The target was a protein annotated as containing a resolvase/invertase-type recombinase catalytic domain, and the sequence used may be just one domain of it.

Target sequence: MIESVVALLMFVNAEIKEARLQENMAGCLRGKRHAERQFSESVTYKCWKGSAELEDNIDGSKSIKKLIIE

Starting binder, a nanobody (VHH): QVQLQESGGGLVQPGGSLRLSCAASGFIDDYDTLSWVRQAPGEGREWVSSILVADDGTYYADSVKGRFTIARDNVKNTLYLLMDSLKSDDTAVYYCARESLSSSLRFSVYWGQGTQVTVSS

Predicted starting complex, target first:
């Protein structure tokens, strides 16, 4: 299922390694600042808004399966 | 090559106003985020404000909300920070930043050289 989302993207050495769904951009930006305090200079984050294919987790929450980059 | 150059800093009294500009060279993509970040002497960097290129959504740190306005001019390829009701706590070097994400999901950050804002009576 493809939906419009806000995602916190994690990069290691400029390569994306993880994408986490966020409720909204304001919350994403707060989470980005928190995460940046706890990781090394080789790990960076970007809040991103766009389309993604989602998948359901066992607990009923959703995760990003694939980002749709145009 | 993407280059960023800030201007508009200066000395101002408390309660005063300034407009910072950041001229960007090169192409700005839809997934880019343009931001202002400041650093006071002896402190770490503090995020101030961001604008998302895709939808022009604007976001502010709580410390500046209601006093600062981020904007951009697509024709001039320029990012602005309009600062009103300035306080001594706003004294810092202000940097513009461009967070770029390529179509192959490569992340890059570009920084300007900074412009000094000093708020003192």
């Amino acid at each position: 299922m493809i939906e419009s989302v806000v995602a916190l993207l994690m990069f290691v050495n400029a390569e994306i390694k993880e994408a986490r769904l966020q409720e909204n951009m304001a919350g994403c930006l707060r989470g980005k600042r928190h995460a940046e305090r706890q990781f090394s200079e080789s790990v960076t984050y970007k809040c991103w808004k766009g389309s993604a294919e989602l998948e359901d987790n066992i607990d009923g929450s959703k995760s990003i399966k694939k980002l749709i980059i145009e | 090559q993407v280059q960023l150059q800030e201007s508009g800093g200066g000395l101002v009294q408390p309660g005063g106003s300034l407009r910072l500009s950041c001229a960007a060279s090169g192409f700005i993509d839809d997934y880019d985020t343009l931001s202002w970040v400041r650093q006071a002497p002896g402190e770490g960097r503090e995020w101030v404000s961001s604008i998302l290129v895709a939808d022009d959504g604007t976001y502010y740190a709580d410390s500046v909300k209601g006093r600062f306005t981020i904007a951009r001019d697509n024709v001039k390829n320029t990012l602005y920070l309009l600062m009103d009701s300035l306080k001594s706590d706003d004294t810092a070097v202000y940097y513009c930043a461009r967070e770029s994400l390529s179509s192959s999901l490569r992340f890059s950050v570009y920084w300007g050289q900074g412009t000094q804002v000093t708020v003192s009576s």

The site on the target spanned a helical face carrying Met25, Ala26, Leu29, Lys32, Arg33 and Glu36, strands bearing Phe11, Glu15, Ile16 and the stretch from Thr44 to Lys49, and loop residues including Ala14, Ile69 and Glu70. Residues are numbered sequentially along each chain, with no antibody numbering scheme. All structures and outcomes here came from computational prediction, not measurement, and real binding may differ.

## Round 1: Asp30 to arginine

The first swap put arginine in place of Asp30, a CDR1 residue that had no consistent contact with the target. It was predicted to strengthen binding greatly over the starting design, and the variant became the current lead. Arg30 lay against the target's Glu70 and formed a salt bridge with it. The gain probably came from exchanging a short, negative side chain for a positive one long enough to reach that carboxylate.

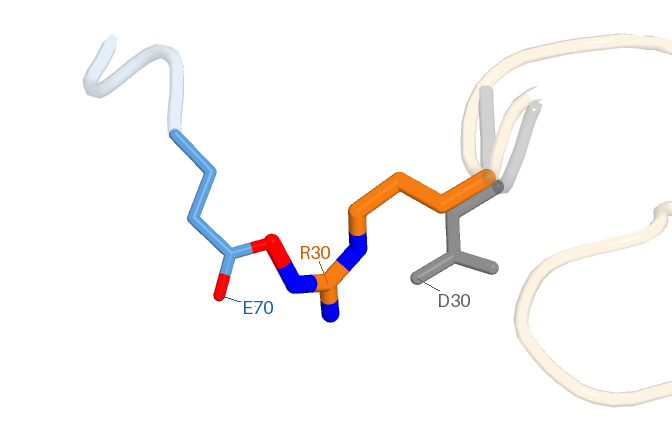
Arginine (orange) in place of Asp30 (gray), with the target's Glu70 (blue). The close-ups each come from a single predicted structure, whose polar contacts are dashed; the text goes by what most predictions agree on, which may be fewer bonds.

## Round 2: Leu101 to phenylalanine

In CDR3, phenylalanine went in place of Leu101, which had rested against the target's Phe11 and Lys46. The prediction was for weaker binding, so leucine stayed. The ring kept both partners and also reached the target's Leu9, Trp48 and Ile69, but the binder's Leu105 lost contact with target Ile16. The extra bulk may have disturbed the fit of the loop, costing more than the added contacts returned.

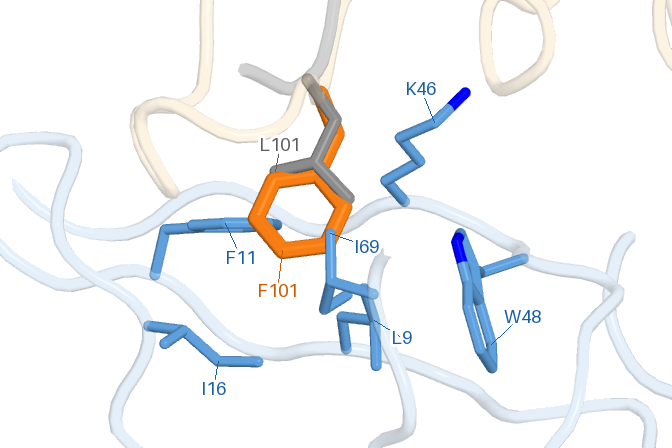
Phenylalanine in place of Leu101, with target residues Leu9, Phe11, Ile16, Lys46, Trp48 and Ile69.

## Round 3: Glu99 to tyrosine

Tyrosine was tried in place of Glu99, a CDR3 residue that formed a salt bridge with the target's Lys32 and hydrogen-bonded through its backbone to target Lys46. This was predicted to weaken binding severely and was dropped. The variant could not be placed reliably on the target, leaving its contacts unknown. Loss of the charge pair was a plausible cause, perhaps compounded by the large ring.

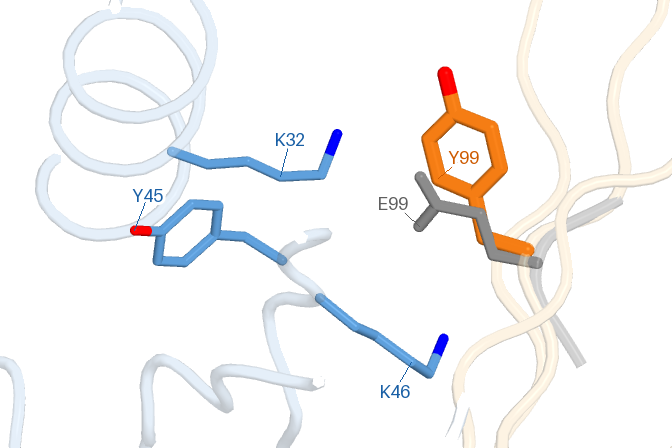
Tyrosine in place of Glu99, overlaid on the earlier design's pose, with target residues Lys32, Tyr45 and Lys46.

## Round 4: Glu99 to glutamine

The next swap set glutamine in place of Glu99, the partner of the target's Lys32 and Lys46. Predicted binding weakened sharply, and the current lead kept glutamate. Again no dependable arrangement of the complex emerged. Glutamine has nearly the size and shape of glutamate but is neutral, which suggested that the negative charge facing Lys32 was what mattered.

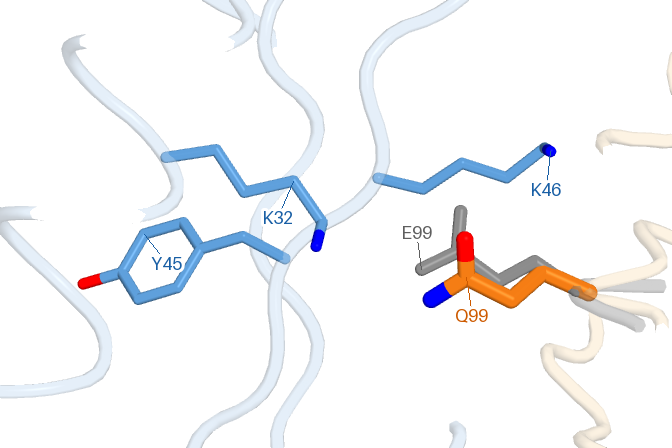
Glutamine in place of Glu99, with target residues Lys32, Tyr45 and Lys46.

## Round 5: Ser103 to proline

Proline went in place of Ser103, a CDR3 residue that only grazed the target's Ile69. Binding was predicted to stay about the same, and serine was retained. Proline brushed Ile69 just as lightly. The position apparently contributed little to the interface, so neither losing the hydroxyl nor restricting the backbone made much difference.

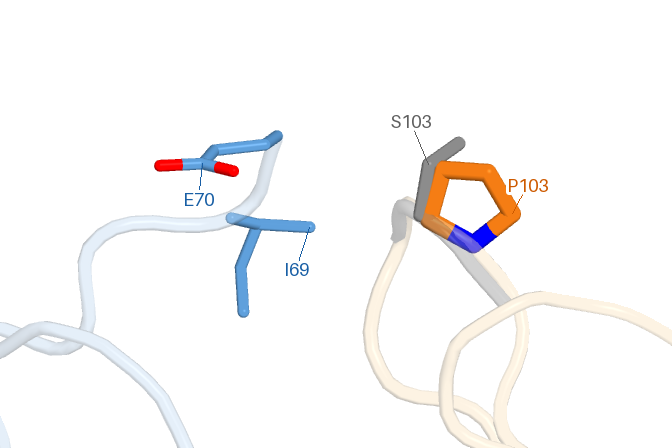
Proline in place of Ser103, with target residues Ile69 and Glu70.

## Round 6: Thr33 to phenylalanine

This round put phenylalanine in place of Thr33 in CDR1, where threonine had hydrogen-bonded to the target's Lys46. A large weakening of binding was predicted, and the swap was set aside.

The hydrogen bond disappeared, and the ring settled against the target's Met25 and Cys47. The binder's Leu52 shifted its contact from target Met25 to Lys49, while its framework residue Trp47 lost target Leu29. The ring seemed both to remove a useful polar interaction and to crowd the existing packing on the helix.

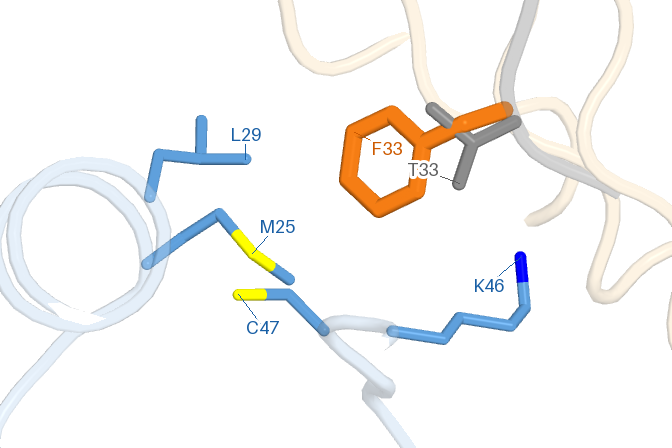
Phenylalanine in place of Thr33, with target residues Met25, Leu29, Lys46 and Cys47.

## Round 7: Phe107 to serine

Serine was tested in place of Phe107. This CDR3 residue had lain against the target's Phe11, Thr44 and Lys46 and shared a backbone-to-backbone hydrogen bond with target Ala14. The swap was predicted to weaken binding and was not kept. Serine preserved the backbone bond and still touched Phe11, but fell short of Thr44 and Lys46. The reduced packing may have accounted for the cost in this design.

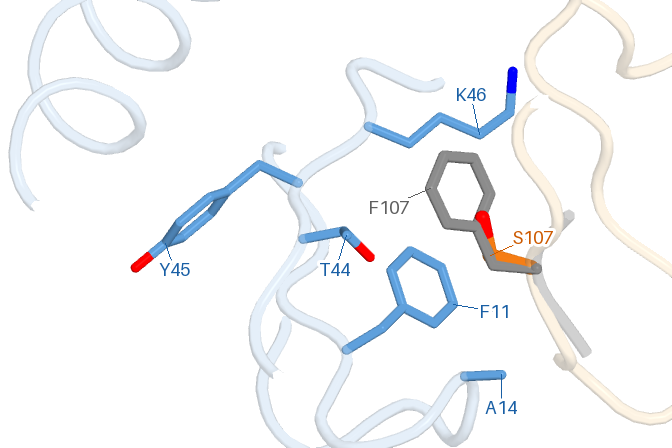
Serine in place of Phe107, with target residues Phe11, Ala14, Thr44, Tyr45 and Lys46.

## Round 8: Ala54 to isoleucine

In CDR2, isoleucine went in place of Ala54, which had made no lasting contact with the target. Stronger binding was predicted, and Ile54 joined Arg30 in the current lead. The larger side chain reached the target's Lys49, the salt-bridge partner of the binder's Asp55. Lysine has a hydrocarbon stem beneath its charged tip, and isoleucine probably helped by covering some of that nonpolar surface.

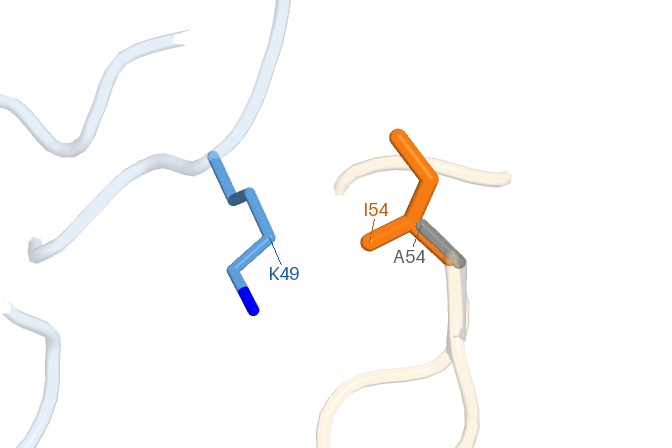
Isoleucine in place of Ala54, with the target's Lys49.

## Round 9: Glu99 to threonine

Threonine was put in place of Glu99, whose side chain paired with the target's Lys32 and whose backbone bonded to target Lys46. Binding was expected to weaken, so glutamate remained.

Thr99 kept the backbone bond and added another hydrogen bond to Lys46, and the binder's Phe107 gained packing against target Ala14. The salt bridge, however, was gone. The new contacts may explain why threonine cost less than glutamine or tyrosine, though they did not appear to replace the charge.

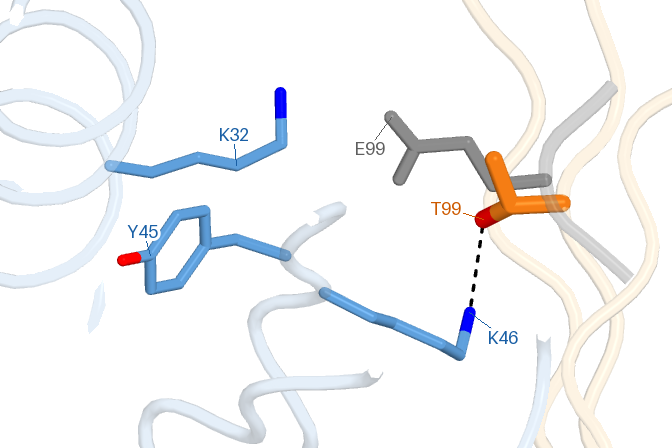
Threonine in place of Glu99, with target residues Lys32, Tyr45 and Lys46.

## Round 10: Tyr31 to valine

Valine went in place of Tyr31 in CDR1. The tyrosine had leaned on the target's Trp48 and hydrogen-bonded to the backbone of target Glu70, while its own backbone bonded to target Lys46. The swap was predicted to weaken binding greatly and was discarded.

Of those interactions only the bond to Lys46 survived, and the binder's Ile54 also came away from target Lys49. Valine is short and has neither ring nor hydroxyl, so it probably could not span the distance to Trp48 and Glu70 or engage them as tyrosine had.

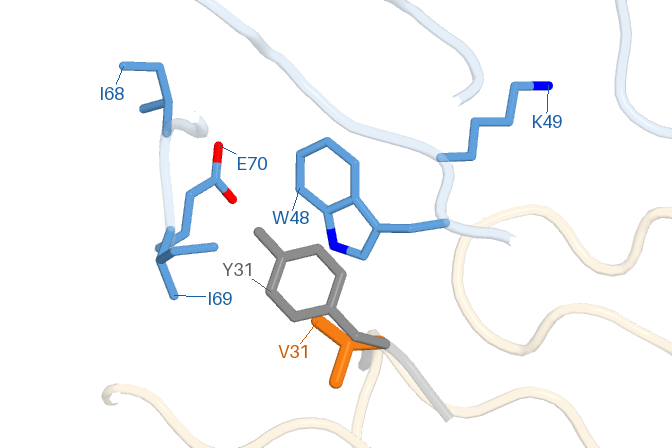
Valine in place of Tyr31, with target residues Trp48, Lys49, Ile68, Ile69 and Glu70.

## Round 11: Arg106 to tyrosine

This swap placed tyrosine in place of Arg106, a CDR3 residue that touched the target's Ala14 and formed a salt bridge with its Glu15. Predicted binding was essentially unchanged, and arginine stayed. Tyrosine held the Ala14 contact without the salt bridge. That charge pair therefore seemed to be worth little, possibly because water competed well for both partners.

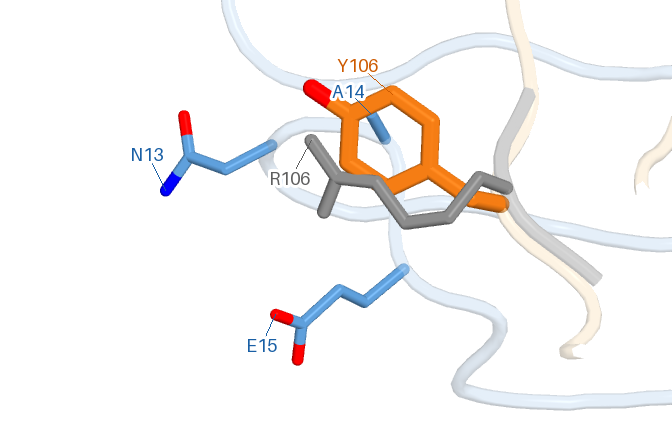
Tyrosine in place of Arg106, with target residues Asn13, Ala14 and Glu15.

## Round 12: Glu99 to tyrosine, with Ile54 present

Tyrosine in place of Glu99 came up again, now in a current lead carrying Ile54, where glutamate still engaged the target's Lys32 and Lys46. As in round 3, much weaker binding was predicted and the swap was rejected. There was no trustworthy pose from which to read contacts. The added CDR2 packing apparently had not eased the reliance on glutamate.

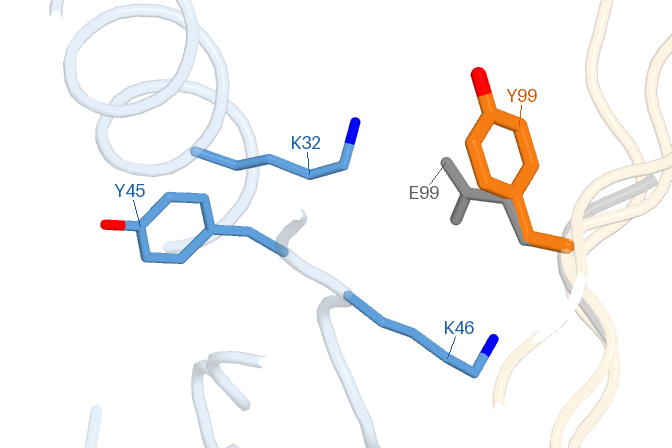
Tyrosine in place of Glu99, with target residues Lys32, Tyr45 and Lys46.

## Round 13: Tyr31 to lysine

Lysine was tried in place of Tyr31, which contacted the target's Lys46, Trp48 and Glu70. The computed result was a steep weakening of binding, and tyrosine was kept.

Lys31 retained the backbone bond to Lys46 and lay against target Ile69, and the binder's Glu99 gained a salt bridge to Lys46. As with valine, though, the Trp48 packing and the bond to the Glu70 backbone were lost. That two such different residues shared these losses pointed to tyrosine's ring and hydroxyl, without showing which mattered more.

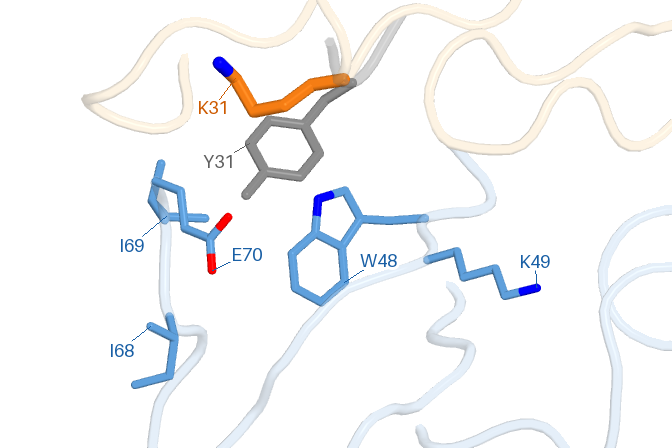
Lysine in place of Tyr31, with target residues Trp48, Lys49, Ile68, Ile69 and Glu70.

## Round 14: Phe107 to serine, with Ile54 present

Serine in place of Phe107 was repeated on the current lead, in which phenylalanine still met the target's Phe11, Thr44 and Lys46 and bonded to the backbone of its Ala14. This time little change in binding was predicted, and phenylalanine remained. Serine again kept only the Phe11 contact and the backbone bond. The contacts did not explain the difference from round 7, so the value of the ring was less certain than that round implied.

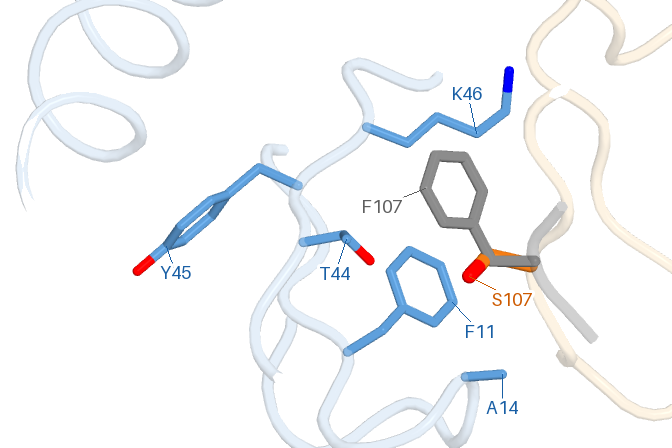
Serine in place of Phe107, with target residues Phe11, Ala14, Thr44, Tyr45 and Lys46.

## Round 15: Leu52 to isoleucine

Isoleucine went in place of Leu52, a CDR2 residue then touching the target's Met25 and Lys49. The swap was predicted to strengthen binding and was carried into the current lead.

Ile52 kept only the Met25 contact. Nearby, the binder's Asp55 now pressed against target Lys49 and the binder's Tyr59 reached target Ala26, although framework Trp47 lost target Leu29. Isoleucine matches leucine in size but branches closer to the backbone, and that shape may have let its neighbours settle more snugly.

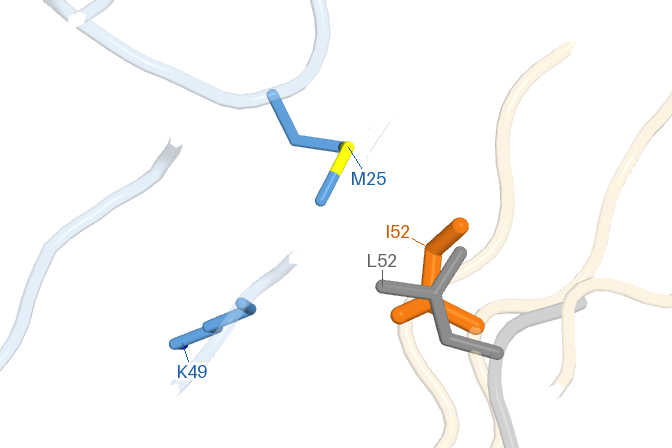
Isoleucine in place of Leu52, with target residues Met25 and Lys49.

## Round 16: Phe107 to aspartate

Aspartate was put in place of Phe107, which by now sat against the target's Phe11, Ala14, Thr44 and Lys46 and retained its backbone bond to Ala14. Binding was predicted to weaken drastically, and the current lead stood.

Asp107 kept the Phe11 contact and backbone bond and hydrogen-bonded to Thr44, but the other packing was lost. A close approach of like charges, between binder Glu99 and target Glu36, also disappeared without rescuing the variant. Since serine had cost less or nothing, the missing ring was unlikely to be the whole reason. Holding a negative charge beside nonpolar Phe11 was the likelier penalty.

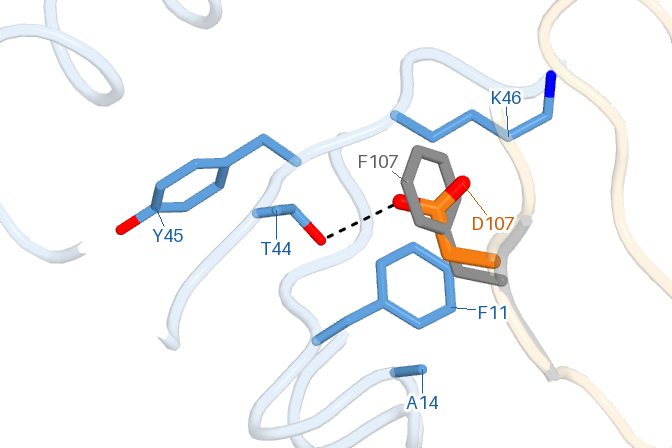
Aspartate in place of Phe107, with target residues Phe11, Ala14, Thr44, Tyr45 and Lys46.

## Round 17: Tyr59 to isoleucine

In CDR2, isoleucine went in place of Tyr59, which had covered Met25, Ala26 and Leu29 on the target's helix. Far weaker binding was predicted, and the swap was not adopted.

Ile59 touched Met25 and Leu29 but missed Ala26. The binder's Trp47 regained Leu29, and its Glu99 no longer sat close to target Glu36. A broad, flat ring may have fitted the helix better than a branched side chain, but these modest changes did not fully explain so large a loss.

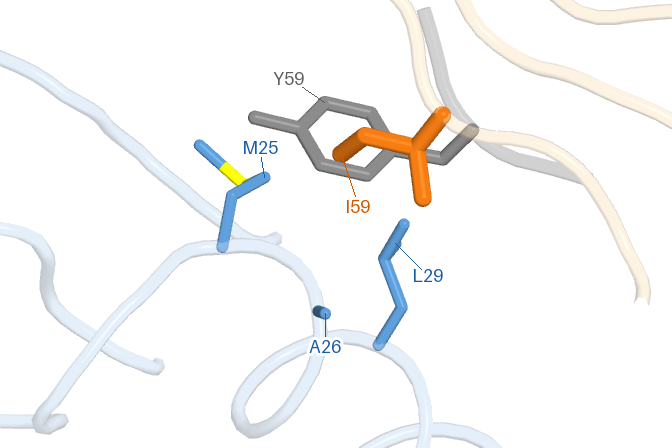
Isoleucine in place of Tyr59, with target residues Met25, Ala26 and Leu29.

## The best design and what the target favored

The best design in the series was the one from round 15, with arginine in place of Asp30 and isoleucine in place of both Leu52 and Ala54. It was predicted to bind much more strongly than the starting design, and its interface was modelled with confidence.

Final sequence: QVQLQESGGGLVQPGGSLRLSCAASGFIDRYDTLSWVRQAPGEGREWVSSIIVIDDGTYYADSVKGRFTIARDNVKNTLYLLMDSLKSDDTAVYYCARESLSSSLRFSVYWGQGTQVTVSS

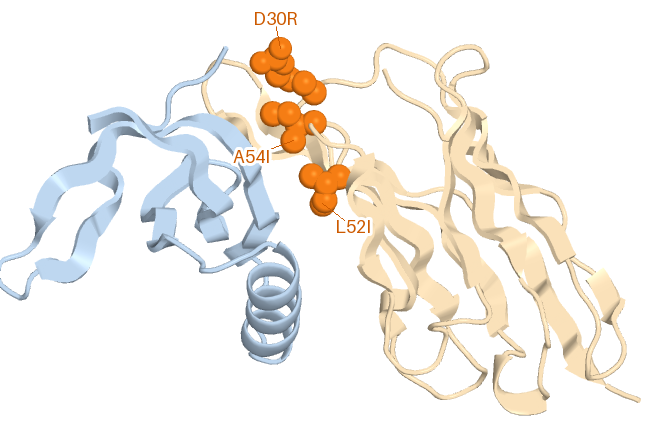
The whole final complex, with the target in pale blue, the binder in pale orange and the side chains that differ from the start as orange spheres.

In CDR1, the predictions favored a long, positive side chain at position 30 facing the target's Glu70. They favored tyrosine at 31, against target Trp48 and the Glu70 backbone, and a small hydrogen-bonding residue such as threonine at 33, beside target Lys46. In CDR2, they favored isoleucine at 52 and 54, against the target's Met25 and Lys49 respectively, and tyrosine at 59 across the helix.

In CDR3, the clearest predicted preference was for glutamate at 99, paired with the target's Lys32 despite the like charge of target Glu36 nearby. Leucine at 101 and phenylalanine at 107 suited the surface around target Phe11, though the evidence for needing a ring at 107 was mixed. Binder positions 103 and 106 each tolerated the one alternative tried.

The predictions argued against neutralizing the binder's Glu99, giving up tyrosine for a nonaromatic residue at 31 or 59, adding a bulky ring at 33 or 101, and placing a negative charge at 107. Added contacts were favored where they built on the existing interface, and did not make up for losing one of its anchors.